The starting design is an 85-residue minibinder that lies against its target, the antitoxin of a RelE/RelB toxin-antitoxin system from Alicyclobacillus, mainly through its second and third helices and the loop between them.

Target sequence: MLLRGVVSTMNVVSNFDEFFDATVSGQPQVVKRDGDIIIVTSLNQMRELLTAYPLNYEYEVDEDGRFAGSICKIELIVADGATVEELRLNLANQLIEYANDYMSDFSRYFNAPNTRPHFPYALRVLLEDDIEAVASALRSVAEDSGETESGGNSSLGCVVDYVEKNKARHFGKVVKDNNAILKAQKDKN

Starting design: MLSKEEIIELAPKVFKKVIEENEGTGNKLTEEEVKDVKEYFKFKVGNFLDAIDEDDDNSVEAIEDVLLKALKRIVRYVQIRNKLR

Helix 2 runs along the target's V163, H170 and F171, and the loop meets the target's R108. Helix 3 reaches from the target's D101 to a strand surface around A68 and V78. All structures and binding effects described here come from computation, not from experiment.

## Position 69

What does K69R do? The binder's K69 packs against the target's D101 and forms a salt bridge with it. The mutant is expected to be a weaker binder than the starting design. Arginine keeps the bridge, but the pose shifts and the binder's F43 leaves the target's H170, so the bulkier charged group may fit less well.

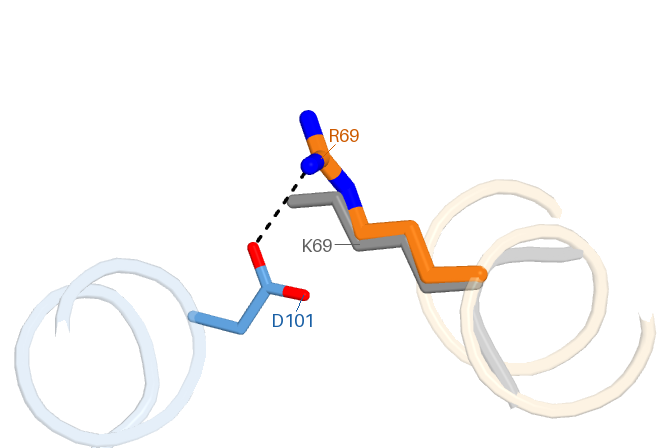
K69R beside the target's D101, with the old side chain gray, the new one orange and target residues blue. Dashes in these pictures mark polar contacts in a single prediction; the text goes by what most predictions agree on, which may be fewer bonds.

## Position 40

How does Y40W compare, given that the binder's Y40 rests on the target's L76 and V163? A much weaker binder is expected. In a shifted pose, W40 lies against the target's E60, V61 and D62 and hydrogen-bonds to the V61 backbone. The larger ring probably does not fit the original site.

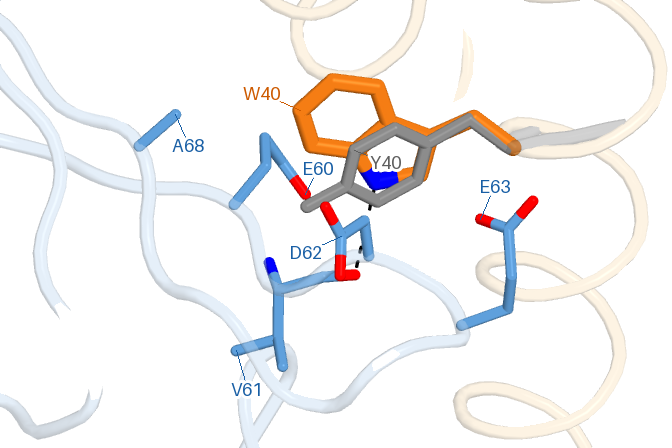
Y40W with target residues E60 to E63 and A68.

## Position 84

What happens with L84N? The binder's L84 sits against the target's E60, D62, A68 and L156. This mutant is expected to bind far more weakly, and it has no reliable modelled placement. A short polar amide is probably a poor cover for the nonpolar A68 and L156.

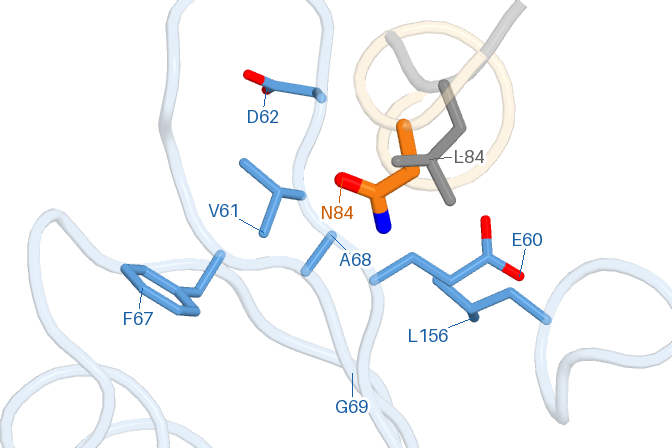
L84N, overlaid on the parent pose, near the target's E60, D62, A68 and L156.

## Position 39

What about E39V, where the binder's glutamate lies against the target's F171? The prediction is a much weaker binder, with no dependable pose. Valine is shorter and less suited to a helix, which may matter, though no new contacts are available to explain the result.

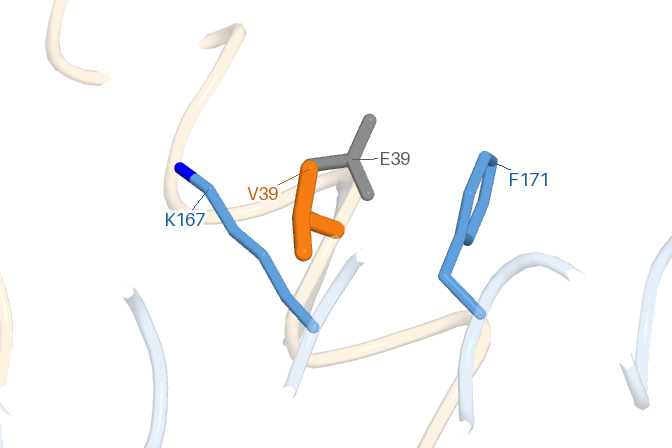
E39V, overlaid on the parent pose, with the target's K167 and F171.

## Positions 39, 42 and 43

How does E39D/K42E/F43S fare? The binder's E39 and K42 both touch the target's F171, and F43 touches its H170. The combination is expected to be a far weaker binder. None of the new residues holds a steady target contact. Shorter, polar side chains plausibly strip this face of its packing, but their separate effects are unknown.

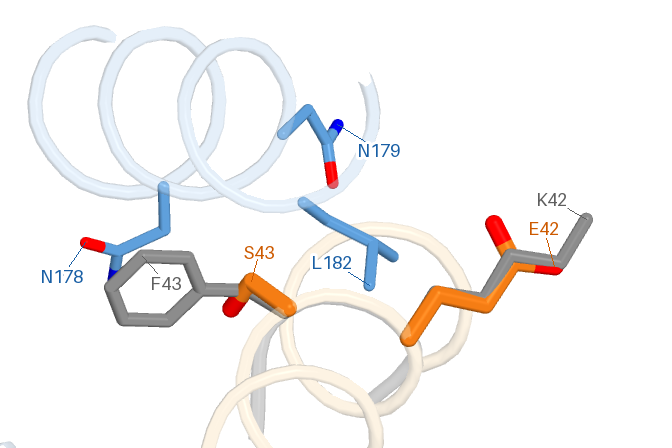
K42E and F43S with the target's N178, N179 and L182.

## Positions 40, 63 and 66

What follows from Y40F/I63D/V66H? The binder's Y40 contacts the target's L76 and V163, while I63 grazes the target's R108 and V66 packs against it. Much weaker binding is expected, and the placement is uncertain. Putting polar groups at two nonpolar helix positions could disturb the fold or the interface, although no single substitution can be blamed.

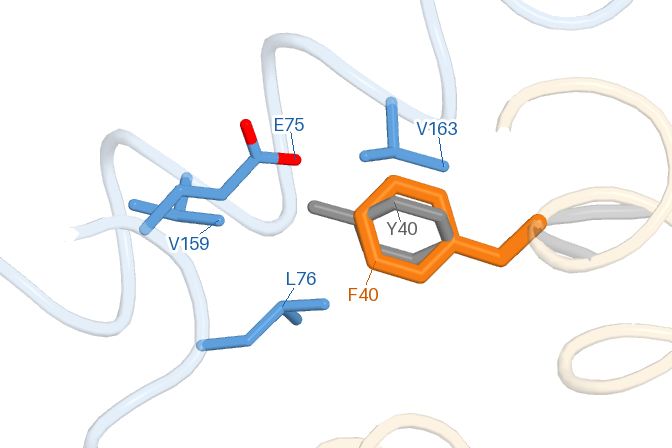
Y40F from this mutant, overlaid on the parent pose, with the target's E75, L76, V159 and V163.

## Positions 40, 80 and 85

And Y40F/I80F/R85F? Besides Y40, this changes the binder's I80, which lies on the target's V78 and A79, and R85, which pairs with the target's E164. It is expected to be a much weaker binder, without a trustworthy pose. Phenylalanine cannot make R85's salt bridge. Both triple mutants containing Y40F do badly, but neither isolates the loss of the hydroxyl.

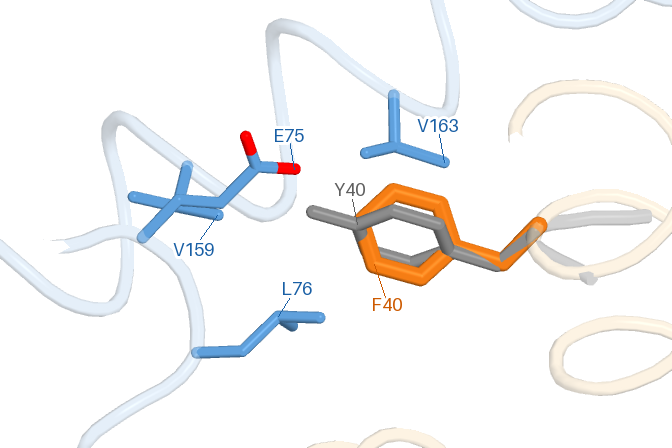
Y40F, overlaid on the parent pose, among the target's E75, L76, V159 and V163.

## Position 84 with glutamine

What does L84Q do to the binder's leucine contact with the target's E60, D62, A68 and L156? A far weaker binder is expected, again with no reliable placement. Amides of two lengths give the same result, suggesting that the site needs nonpolar bulk.

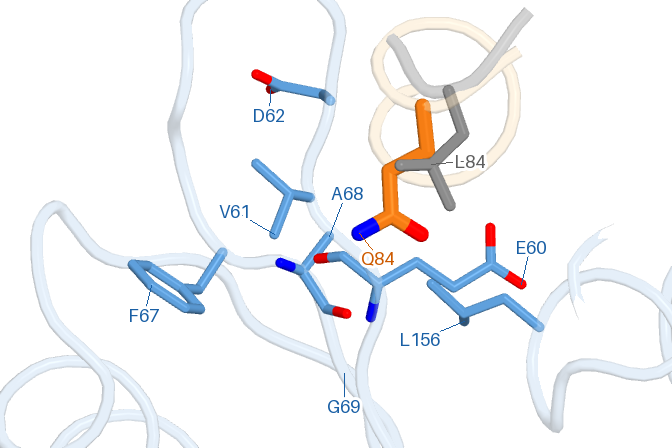
L84Q, overlaid on the parent pose, near the target's E60, D62, A68 and L156.

## Position 44

What is the effect of K44E? The binder's K44 only brushes the target's L76 and N114. This mutant is expected to be a stronger binder and becomes the parent sequence. E44 itself merely grazes L76, but the pose shifts. The binder's F43 gains the target's N114, N47 hydrogen-bonds to the target's T115, and V66 meets the target's Y109, while Y40 leaves L76. The benefit seems indirect, and the contacts do not show why reversing the charge brings it about.

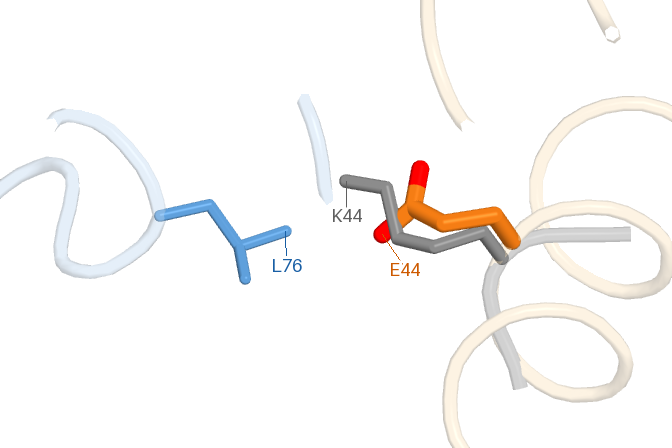
K44E beside the target's L76.

## Positions 55, 80 and 83

How does D55A/I80Y/K83R compare with the new parent sequence? The binder's D55 has no steady target contact, I80 lies on the target's V78 and A79, and K83 forms a salt bridge with the target's D80. A stronger binder is expected, and all three substitutions are carried forward.

In a shifted pose, A55 packs against the target's R108, Y80 spreads over its A68, G69, S70 and V78, and R83 keeps the bridge. The binder's A51 and E54 also gain contacts with the target's R108 and N111, respectively. A flat ring plausibly suits a strand surface of small residues, but the credit belongs to the set.

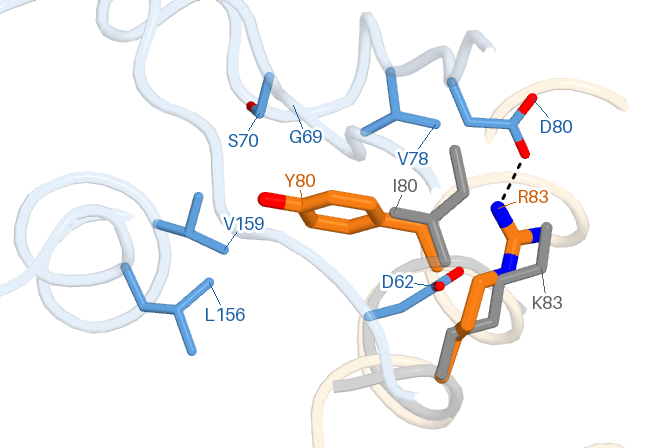
I80Y and K83R near the target's G69, S70, V78 and D80.

## Positions 47, 54 and 80

What comes of N47Q/E54Y/Y80R? The binder's N47 packs on the target's A112 and N114 and hydrogen-bonds to T115 and the N114 backbone. Its E54 touches the target's N111, and Y80 covers the strand surface. The mutant is expected to be much weaker than the parent sequence as a binder. The pose shifts, Q47 loses A112 and T115, and R80 loses G69 and S70, while Y54 stays on N111. Either set of losses could contribute.

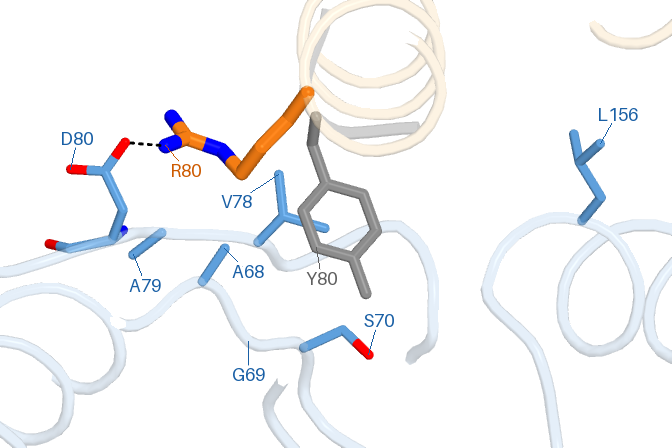
Y80R with the target's A68, G69, S70 and V78.

## Position 55

What does A55W change, where the binder's alanine touches the target's R108? A weaker binder is expected. Tryptophan also packs against R108, but the binder's A51 and N58 lose their contacts with it, and the binder's D56 comes near the target's like-charged D105. The large ring may disrupt the loop's fit.

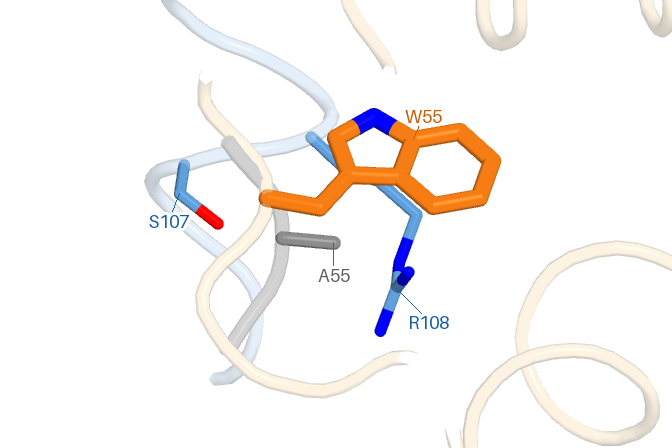
A55W beside the target's S107 and R108.

## Position 76

How does R76K fare? The binder's R76 now makes only glancing contact with the target's V78 and Q94. The mutant is expected to bind about as well as the parent sequence, which is retained. Lysine adds a hydrogen bond to Q94, yet either long, positive side chain seems adequate here.

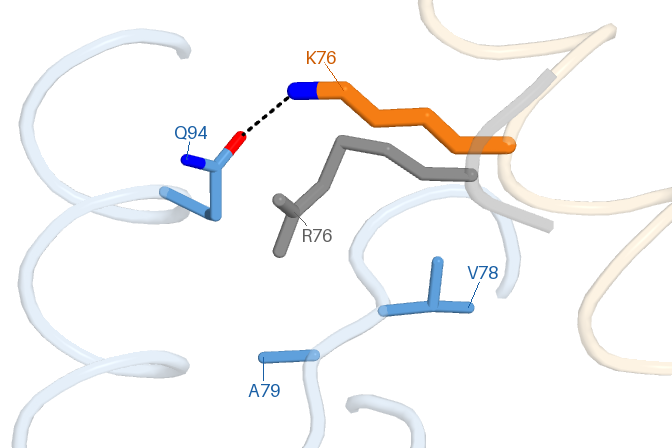
R76K with the target's V78, A79 and Q94.

## Position 58

What happens with N58E, given the hydrogen bond from the binder's N58 to the target's R108? The expectation is a far weaker binder. Despite its opposite charge, E58 hardly reaches R108, and the binder's A51, V66 and L84 each lose a contact. Loop geometry probably matters more here than charge.

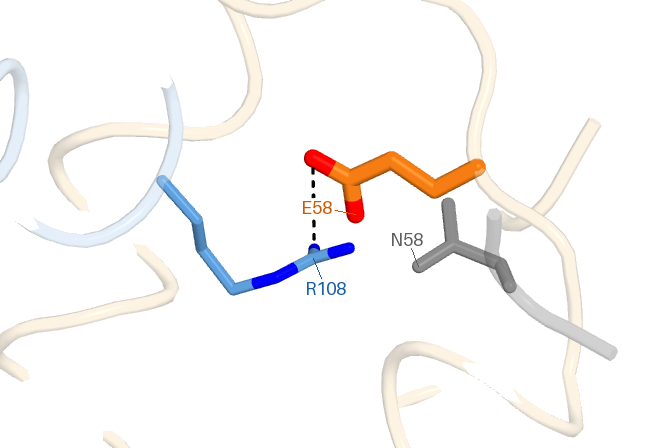
N58E beside the target's R108.

## Position 73

What does R73V do? The binder's R73 packs against the target's Y98 and forms a salt bridge with its D101. This mutant is expected to be a much weaker binder. The pose shifts, V73 touches the target's L76 instead, and the binder's K69 also loses its bridge to D101. Arginine's reach and charge appear to anchor helix 3.

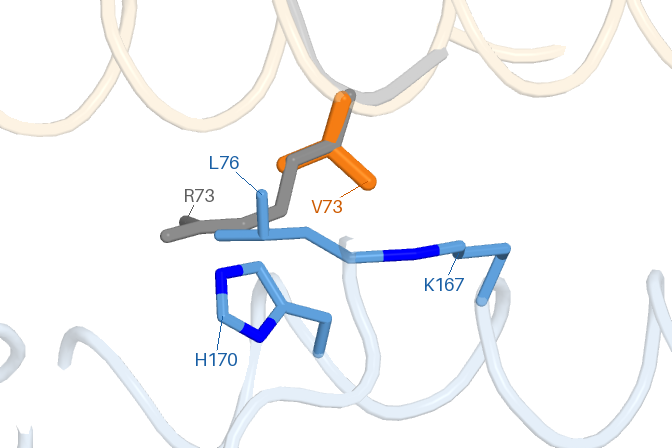
R73V with the target's L76, K167 and H170.

## The overall best design

The best design carries K44E/D55A/I80Y/K83R. It is expected to be a far stronger binder than the starting design, and its modelled interface is confident.

Final sequence: MLSKEEIIELAPKVFKKVIEENEGTGNKLTEEEVKDVKEYFKFEVGNFLDAIDEADDNSVEAIEDVLLKALKRIVRYVQYRNRLR

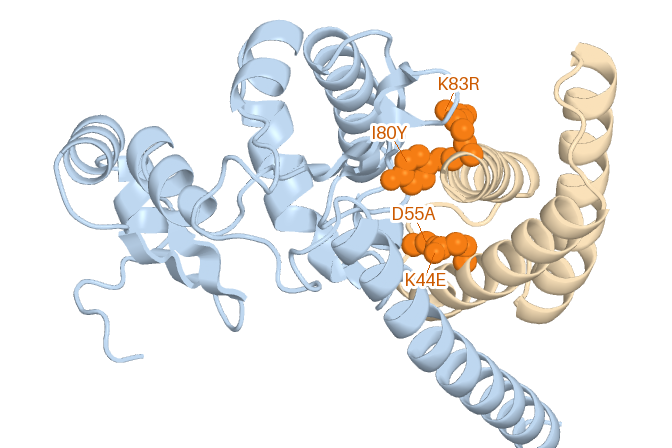
The final complex, with the target pale blue, the binder pale orange and the changed side chains as orange spheres.

On binder helix 3, the predictions favor K69 and R73 at the target's D101, and nonpolar L84 at the target's A68. Y80 over the neighboring strand surface and R83 at the target's D80 belong to the best design, though neither was introduced alone. The loop does best with small A55 and hydrogen-bonding N58 at the target's R108. On helix 2, the predictions favor glutamate at 44, Y40 against the target's V163, and keeping N47's hydrogen bonds to the target's N114 and T115.

They disfavor tryptophan at binder positions 40 and 55, amides at 84, arginine at 69, glutamate at 58, valine at 39 or 73, and shortening 39, 42 and 43 together.